An antibody Fv against a DUF1330 domain-containing protein

The surface this antibody covers on its target, a DUF1330 domain-containing protein from Chloroflexota, runs from a helical stretch bearing a tryptophan, across strands that carry arginines, to a neighbouring loop. Every structure and every effect on binding described here is a computed estimate, presumably reasonable but never measured.

Target sequence: MPVYSISSIDVKDWEAYQKYMKLVPSVIKKFGGKYLVRGGEILSDSTSWKPKRVVILEFPTIKDMNNFRDSEDYKPVAEIRLKASESESFVVQGIN

Starting design: VH: QVQLVQSGAEVKKPGSSVKVSCKASGYTRSDYAISWVRQAPGQGLEYLGYIIPYYVYTNYNEKFKGRVTITADKSTSTAYMELSSLRSEDTAVYYCARSVPDPYGGQSLQVWGQGTMVTVSS VL: DVVMTQSPLSLPVTLGQPASISCRSSQSLVDVLDDTYLNWFQQRPGQSPRRLIYKGSNRDSGVPDRFSGSGSGTDFTLKISRVEAEDVGVYYCMQNFEDLPTFGQGTKLEIK

In silico complex, binder last:
Amino acid sequence: MPVYSISSIDVKDWEAYQKYMKLVPSVIKKFGGKYLVRGGEILSDSTSWKPKRVVILEFPTIKDMNNFRDSEDYKPVAEIRLKASESESFVVQGIN
Amino acid sequence: QVQLVQSGAEVKKPGSSVKVSCKASGYTRSDYAISWVRQAPGQGLEYLGYIIPYYVYTNYNEKFKGRVTITADKSTSTAYMELSSLRSEDTAVYYCARSVPDPYGGQSLQVWGQGTMVTVSS
Amino acid sequence: DVVMTQSPLSLPVTLGQPASISCRSSQSLVDVLDDTYLNWFQQRPGQSPRRLIYKGSNRDSGVPDRFSGSGSGTDFTLKISRVEAEDVGVYYCMQNFEDLPTFGQGTKLEIK
């Protein structure tokens, strides 16, 4: 069952966040992830919380996503993101 | 729809400066980038640099670093490109172009302004 | 800097015939996700550039399907299946793999 991580990212330090954006794709790929949305244009927005940069990742299983999140490969890359931005995210199960 | 409207043509003397404006409309997100590209008569396209007004972040082509300054006024959705110490070889059409911040690096230049002719002559 | 090299620089074409423009980059424009960061622009006489193709092969909105982009790694091609009079102009490739894009020299397409 595929799973989807949906994030809204408020970038605070663009220069540092650019480093994150160059490093993270290889880690995502290693754990079977792929981008469905990567900072794409928001075409309409009726929310009260007004998402910023939107990222949607797909992983083949929740186990693959958890392995990515908890990996030693991701840990130093995640530190860059956490210092450069503020984000809110959630994970949902997809349909077959 | 995103539209970019530039200021009018300018005639300048060598050693002076020029400041070209680019007013954007139709945006739905705040972190767009405005790039500046020039084209000398009969020549190709040359990239000058960009600004992301939301982050107050600029990056310049090294060839023009020190002579070009790109700024923006978020309240009017207007970007500016100023080129100083003008020479005859700076005679060109100057374009602005818009992209969203590149998720992996560079600028996509989806929408272009109409261009501003800058003529430098003695 | 990524150097973009186009050929030919001048391309006379008979109306209704195909045209092909090559672009070569000094380094690969494909990332680890297999996305290609190569764009094609058209500049008609007296007009601003217009993006035709992004990410190597995707046509922009409103671009006729007679335009197609292809290529891999460092070698890219823009094809026009049947040249029309309105296709006269200069065509540029551009890499946006790096933070600052760079352009090819341009290919001037003319009807002979």

Numbering is sequential along each chain and follows no antibody scheme. Binder residues carry a VH or VL prefix, and unprefixed residues belong to the target.

At the start, VH Ile52, VH Tyr55, VH Tyr57 and VH Pro101 gather around the target's Trp14. At the loop, VH Arg29 hydrogen-bonds to the backbone of Gly39 and Gly40, and VH Arg98 forms a salt bridge with Glu41. VL Val32 and VL Leu33 rest against Pro25, while VL Asp99 hydrogen-bonds to Gln18. Each trial alters the working design, meaning the best one so far.

The first trial is VH Tyr50Arg, in CDR-H2. Of the two, the starting design and the variant, the better predicted binder is the variant. The tyrosine grazes Trp14 and Gln18, and the arginine grazes only Gln18, so direct contact explains little. Elsewhere, VH Arg29 no longer sits close to the like-charged Arg53, which may ease some repulsion. The substitution is carried forward.

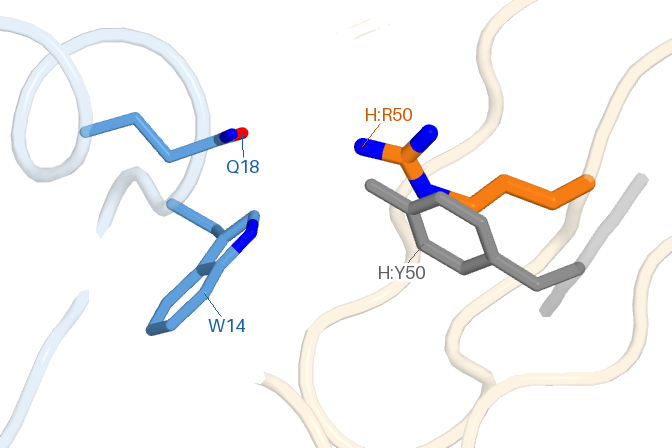
VH Tyr50Arg, with the old side chain in gray, the new one in orange, and target Trp14 and Gln18 in blue. Only one of the repeated predictions is pictured each time, with dashes for its possible hydrogen bonds; a bond that most other predictions lack is treated as absent in the text.

VH Arg29Tyr, in CDR-H1, is expected to lower affinity for the target sharply. In the working design, the arginine hydrogen-bonds to the Gly39 backbone and lies against Glu41. The variant cannot be placed reliably on the target, so it is only an inference that a rigid ring fits this loop poorly. The arginine stays.

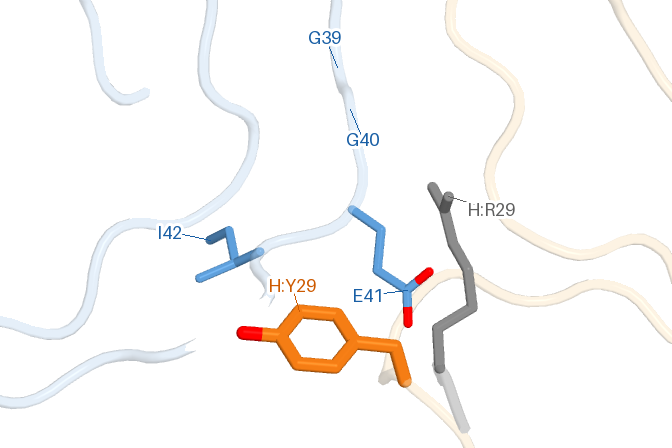
VH Arg29Tyr beside target Gly39, Gly40, Glu41 and Ile42.

With VL Leu33Phe in CDR-L1 and VL Glu98Val in CDR-L3, the modelled interface is likely far worse than that of the working design. The leucine sits against Pro25 and Tyr35, whereas the phenylalanine meets Lys29. VL position 98 only brushes Lys22 with either residue. The binder shifts on the target, and VL Asp99 loses its hydrogen bond to Gln18. The larger ring may cause the shift, but neither substitution is tested alone. Both are dropped.

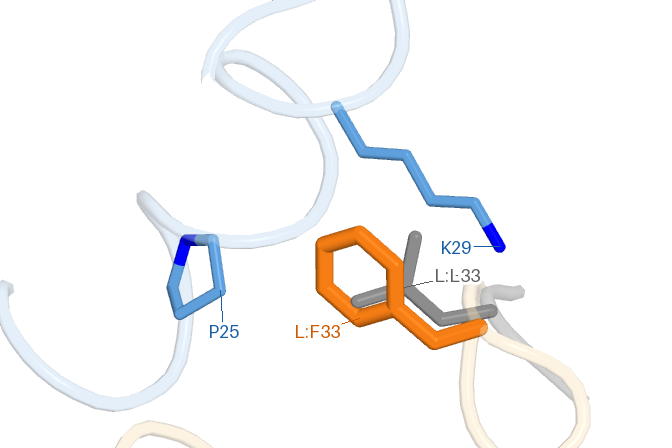
VL Leu33Phe with target Pro25 and Lys29, the old binder superimposed on the new pose.

Carrying VH Pro103Gly in CDR-H3, the binder is predicted to outperform the working design. The proline leans on Met21 and Arg38. The glycine instead uses its backbone to hydrogen-bond with the Arg38 backbone and with Arg53. Proline has no amide hydrogen and restricts the chain, so glycine plausibly lets the loop settle where its backbone can pair with the target. This variant becomes the working design.

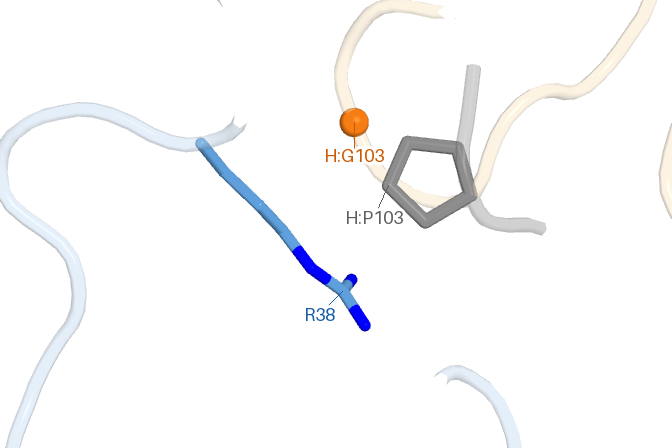
VH Pro103Gly with target Arg38, the old binder superimposed on the new pose.

As a result of VH Arg29Asn and VH Asp31Pro, both in CDR-H1, predicted affinity rises. The asparagine exchanges the arginine's contacts at Gly39 and Glu41 for a hydrogen bond to the Ile42 backbone and packing against Ile42, Ser44 and Asp45. The proline meets Lys52, where the aspartate has no consistent partner.

Their neighbours join in: VH Ser30 touches Glu41 and bonds to the Ile42 backbone, and VH Tyr54 reaches Lys52, although VH Tyr57 loses a hydrogen bond to Gln18. CDR-H1 appears to fit the target loop more closely, but the credit cannot be divided between the substitutions. Both are carried forward.

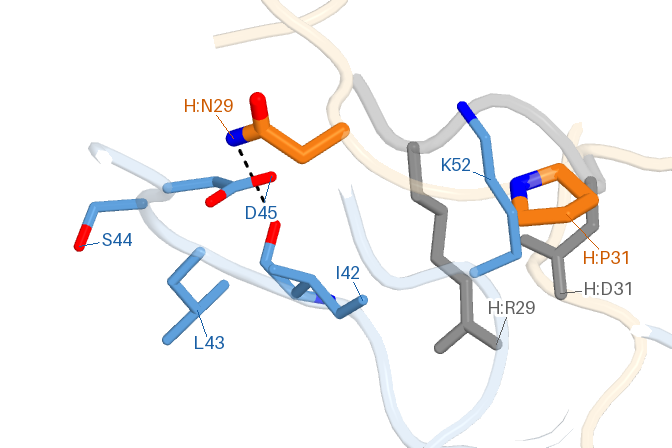
VH Arg29Asn and VH Asp31Pro with target Ile42, Ser44, Asp45 and Lys52, the old binder superimposed on the new pose.

Between the working design and its VH Asp102Asn variant, neither is clearly the better predicted binder. Either residue at this CDR-H3 position lies against Gly39 and hydrogen-bonds to Arg53 through its own backbone. That bond needs no side-chain charge, which probably explains why the neutral amide serves equally well. The aspartate is retained.

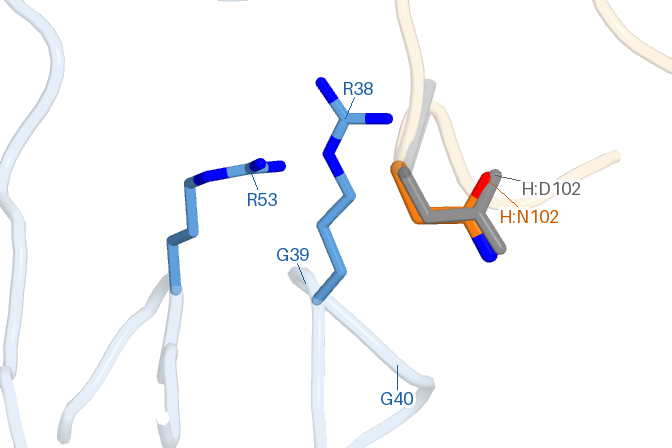
VH Asp102Asn near target Arg38, Gly39, Gly40 and Arg53.

VL Asp34Tyr, in CDR-L1, is expected to weaken binding greatly. The aspartate makes no lasting contact, and the tyrosine only skims Lys29. On the other chain, VH Asn29 gains a hydrogen bond to Asp45 but loses its packing against Ile42 and Asp45. These changes do not readily explain so large an effect. The substitution is set aside.

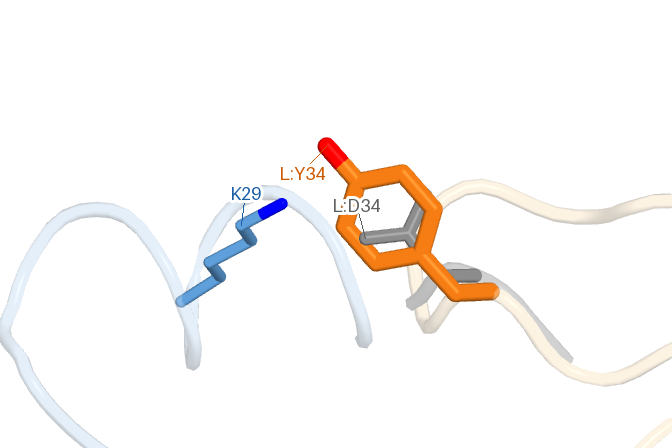
VL Asp34Tyr beside target Lys29.

For VH Tyr55Asn, in CDR-H2, the computed interface is likely much poorer than the working design's. The tyrosine ring covers Val11 and Trp14, and the variant yields no trustworthy arrangement of the complex. A small polar amide presumably cannot replace the tyrosine on this hydrophobic patch. The tyrosine stays.

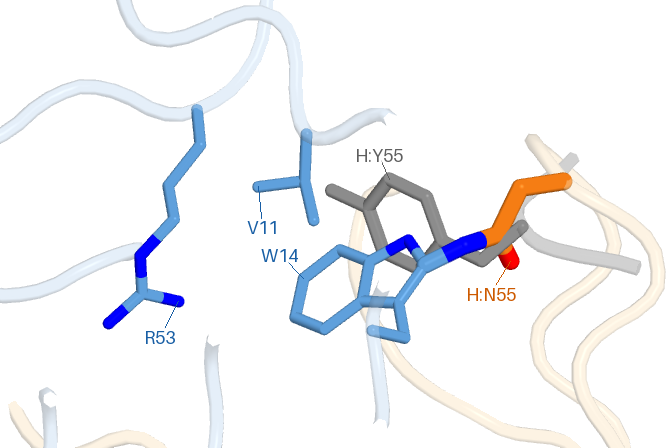
VH Tyr55Asn with target Val11, Trp14 and Arg53.

With VL Val32Gln and VL Leu33Tyr together in CDR-L1, the binder is predicted to fall far short of the working design. The glutamine keeps the valine's contact with Ser26 but loses Pro25 and the backbone hydrogen bond to Lys29. The tyrosine keeps the leucine's partners, adding contact with Lys29 and a hydrogen bond to the Pro25 backbone. VH Gly103 gains a backbone bond to Arg38, while VH Asn29 and VH Tyr104 lose packing. New hydrogen bonds apparently do not make up for the disturbed fit, and the pair is dropped.

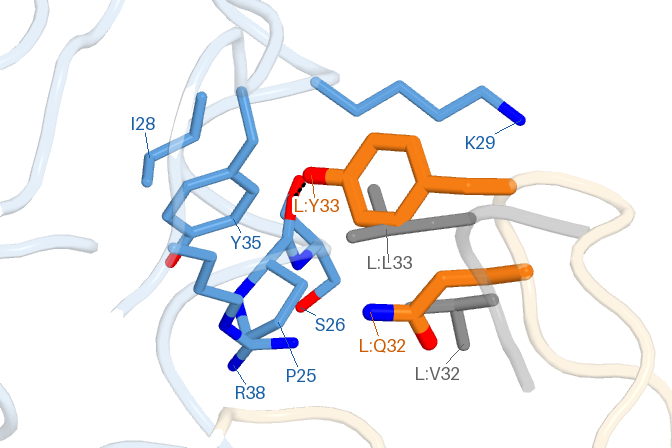
VL Val32Gln and VL Leu33Tyr with target Pro25, Ser26, Lys29 and Tyr35.

As a result of VH Tyr104Thr, in CDR-H3, predicted affinity falls. The tyrosine lies along the helical residues Gln18, Met21 and Lys22, and its backbone hydrogen-bonds to Gln18. Threonine, seemingly too short to span that surface, only brushes Met21 and Arg38. VH Asn29, VH Pro101 and VH Asp102 also lose packing. The working design is unchanged.

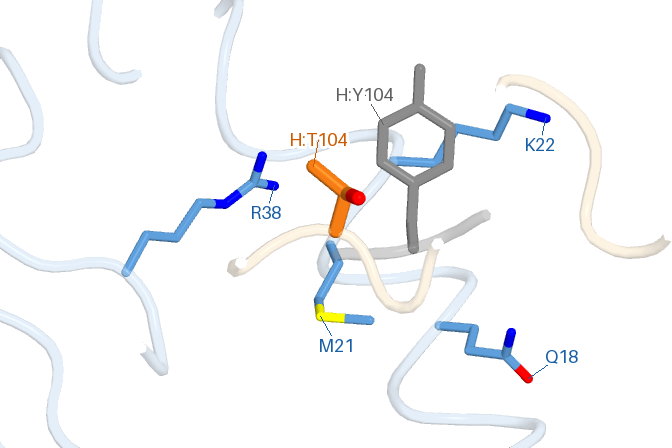
VH Tyr104Thr with target Gln18, Met21, Lys22 and Arg38.

Of the working design and a variant with VH Ser30Tyr in CDR-H1 and VH Ile52Leu in CDR-H2, the better predicted binder is the working design, by a wide margin. The tyrosine still touches Glu41 but lacks the serine's hydrogen bond to the Ile42 backbone. Leucine, like isoleucine, contacts Trp14. VH Asn29 and VH Asp102 lose packing against the target loop, which suggests crowding there, although the leucine may contribute too. Neither is kept.

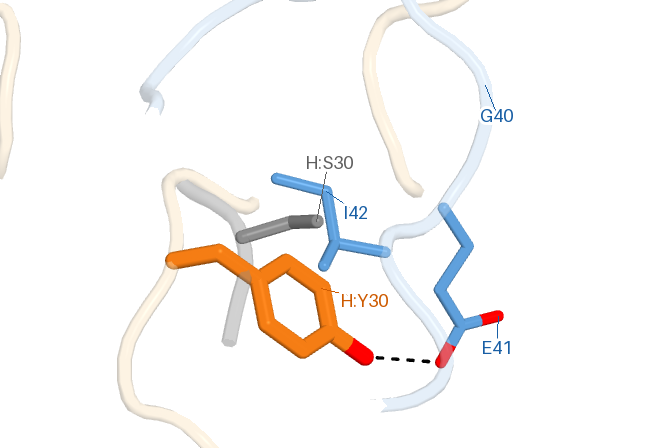
VH Ser30Tyr beside target Gly40, Glu41 and Ile42.

VH Ile52Thr is expected to reduce affinity severely. The isoleucine presses against Trp14, while the threonine variant has no dependable pose to inspect. Threonine keeps the branching but is shorter and polar, and so is probably a poor partner for the indole ring. The isoleucine remains.

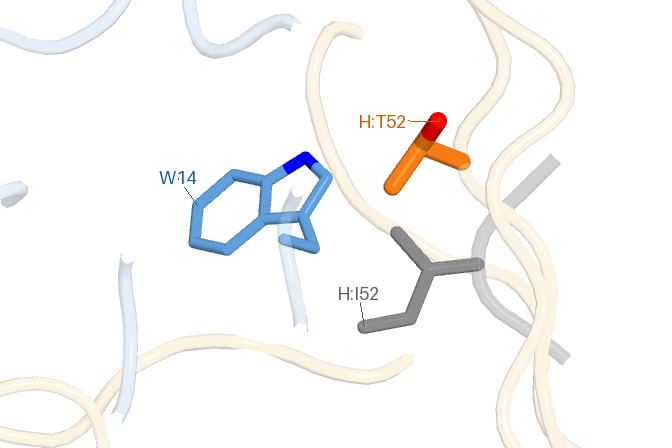
VH Ile52Thr beside target Trp14.

With VH Val100Arg, in CDR-H3, the modelled interface is likely worse than that of the working design. The valine rests against Glu41. The arginine gives this up for a hydrogen bond to the Gly39 backbone and forms no salt bridge. Since Glu41 already pairs with VH Arg98, and the target has arginines of its own nearby, more positive charge may be unwelcome. The valine is kept.

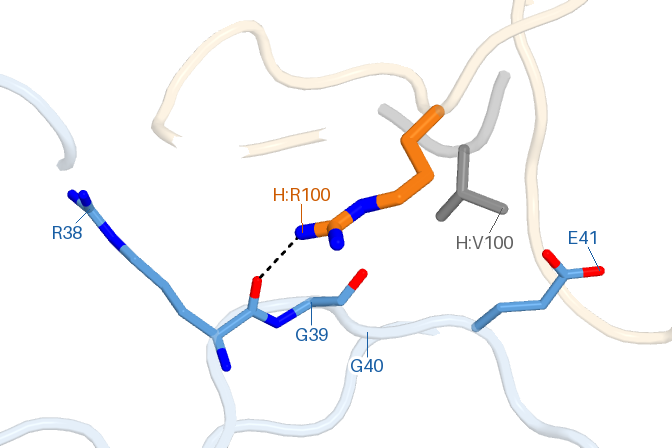
VH Val100Arg with target Arg38, Gly39, Gly40 and Glu41.

Given VH Pro101Ile in CDR-H3 and VL Val32Glu in CDR-L1, the binder is predicted to underperform the working design badly. The isoleucine still contacts Trp14, but the proline's backbone hydrogen bond to Arg53 disappears, and VH Asp102 leaves Gly39. The glutamate keeps the backbone bond to Lys29 but loses the valine's packing against Pro25 and Ser26. Either site could account for the result, and both substitutions are dropped.

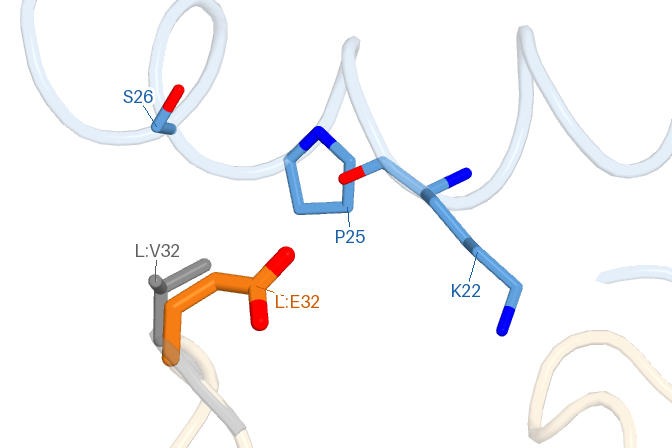
VL Val32Glu near target Lys22, Pro25 and Ser26.

As a result of VH Tyr55Asp, much predicted affinity is lost. The aspartate makes no consistent contact, abandoning the tyrosine's hold on Val11 and Trp14. VH Pro31 and VH Tyr57 pick up packing, while VH Asn29 and VH Ser30 lose some along the target loop. As with asparagine, a short polar side chain seems ill suited here. The tyrosine is retained.

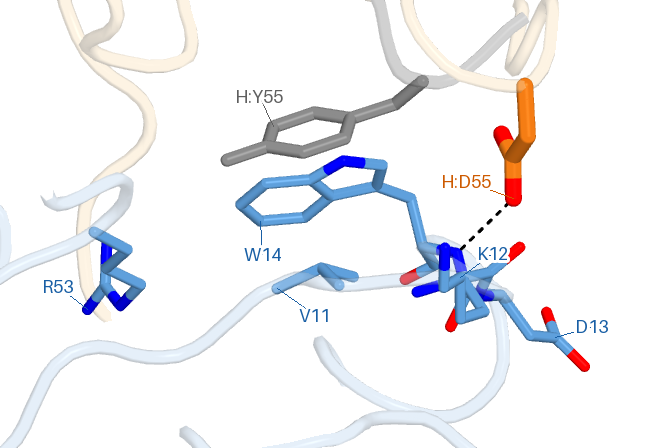
VH Tyr55Asp with target Val11, Lys12, Asp13, Trp14 and Arg53.

Between the working design and its VH Tyr57Gln variant, the prediction strongly favors the working design. This CDR-H2 tyrosine lies across Trp14 and Glu15, whereas glutamine reaches only Trp14. VH Ser30 also loses its packing against Glu41. A flexible amide probably covers this surface less well than a flat ring. The substitution is not kept.

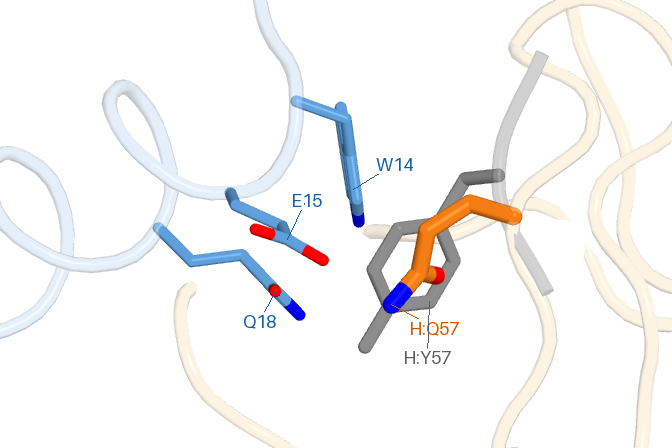
VH Tyr57Gln with target Trp14, Glu15 and Gln18.

For VH Tyr55Phe, the computed interface is likely far worse than the working design's. Phenylalanine touches Val11 and Trp14 just as tyrosine does, so the contacts offer no explanation. Together with the asparagine and aspartate variants, this suggests that the position needs the whole tyrosine, hydroxyl included. The working design stands.

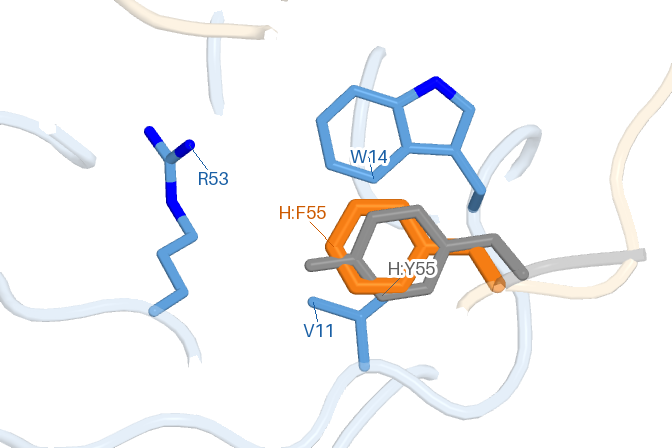
VH Tyr55Phe with target Val11, Trp14 and Arg53.

VH Ile52Val is expected to lower affinity steeply. Valine is only a methylene group smaller, yet it no longer holds contact with Trp14, and VH Tyr104 loses its packing against Met21. Since both valine and threonine fare poorly, reach appears to matter here, and hydrophobicity alone is not enough. The isoleucine stays.

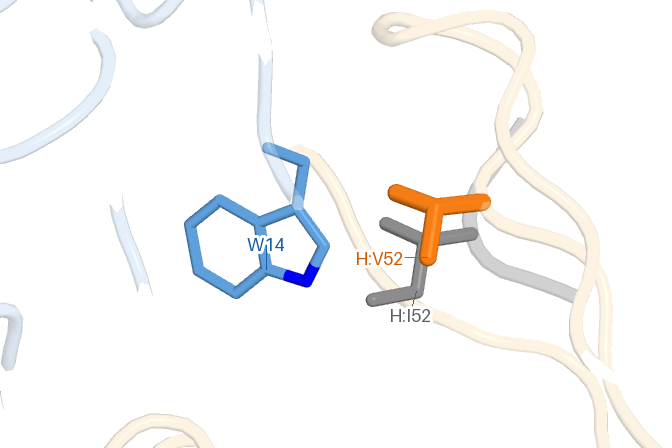
VH Ile52Val beside target Trp14.

The best design of the series carries VH Tyr50Arg, VH Pro103Gly, VH Arg29Asn and VH Asp31Pro, with VL unchanged. It is predicted to bind far better than the starting design, and its interface is modelled with confidence.

Final design: VH: QVQLVQSGAEVKKPGSSVKVSCKASGYTNSPYAISWVRQAPGQGLEYLGRIIPYYVYTNYNEKFKGRVTITADKSTSTAYMELSSLRSEDTAVYYCARSVPDGYGGQSLQVWGQGTMVTVSS VL: DVVMTQSPLSLPVTLGQPASISCRSSQSLVDVLDDTYLNWFQQRPGQSPRRLIYKGSNRDSGVPDRFSGSGSGTDFTLKISRVEAEDVGVYYCMQNFEDLPTFGQGTKLEIK

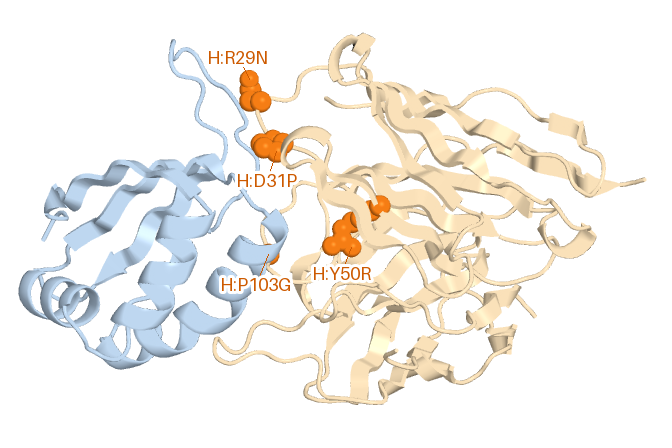
The whole final complex, with the target in pale blue, the binder in pale orange, and side chains that differ from the start as orange spheres.

Against this target, the predictions favor a close enclosure of Trp14: isoleucine at VH 52 and tyrosines at VH 55 and VH 57, with VH Pro101 alongside. Even conservative trimming at VH 52 or VH 55 is costly. Farther along the helical surface, they favor a large ring at VH 104 and the aliphatic VL Val32 and VL Leu33 against Pro25, though the VL evidence comes only from paired substitutions.

Along the target from Arg38 to Asp45, the predictions favor compact residues and hydrogen bonds involving backbone. VH Asn29 and VH Ser30 bond to Ile42, with VH Pro31 beside them on Lys52, while VH Val100 and VH Arg98 engage Glu41. Glycine is preferred to proline at VH 103, although its hydrogen bonds do not appear in every model, and VH 102 accepts aspartate or asparagine. At the rim, arginine is preferred to tyrosine at VH 50, and aspartate to tyrosine at VL 34, for reasons the contacts leave unclear.

The changes the predictions disfavor are shorter or more polar side chains at the positions enclosing Trp14, new aromatic bulk at the tested positions of CDR-H1 and CDR-L1, and an arginine at VH 100.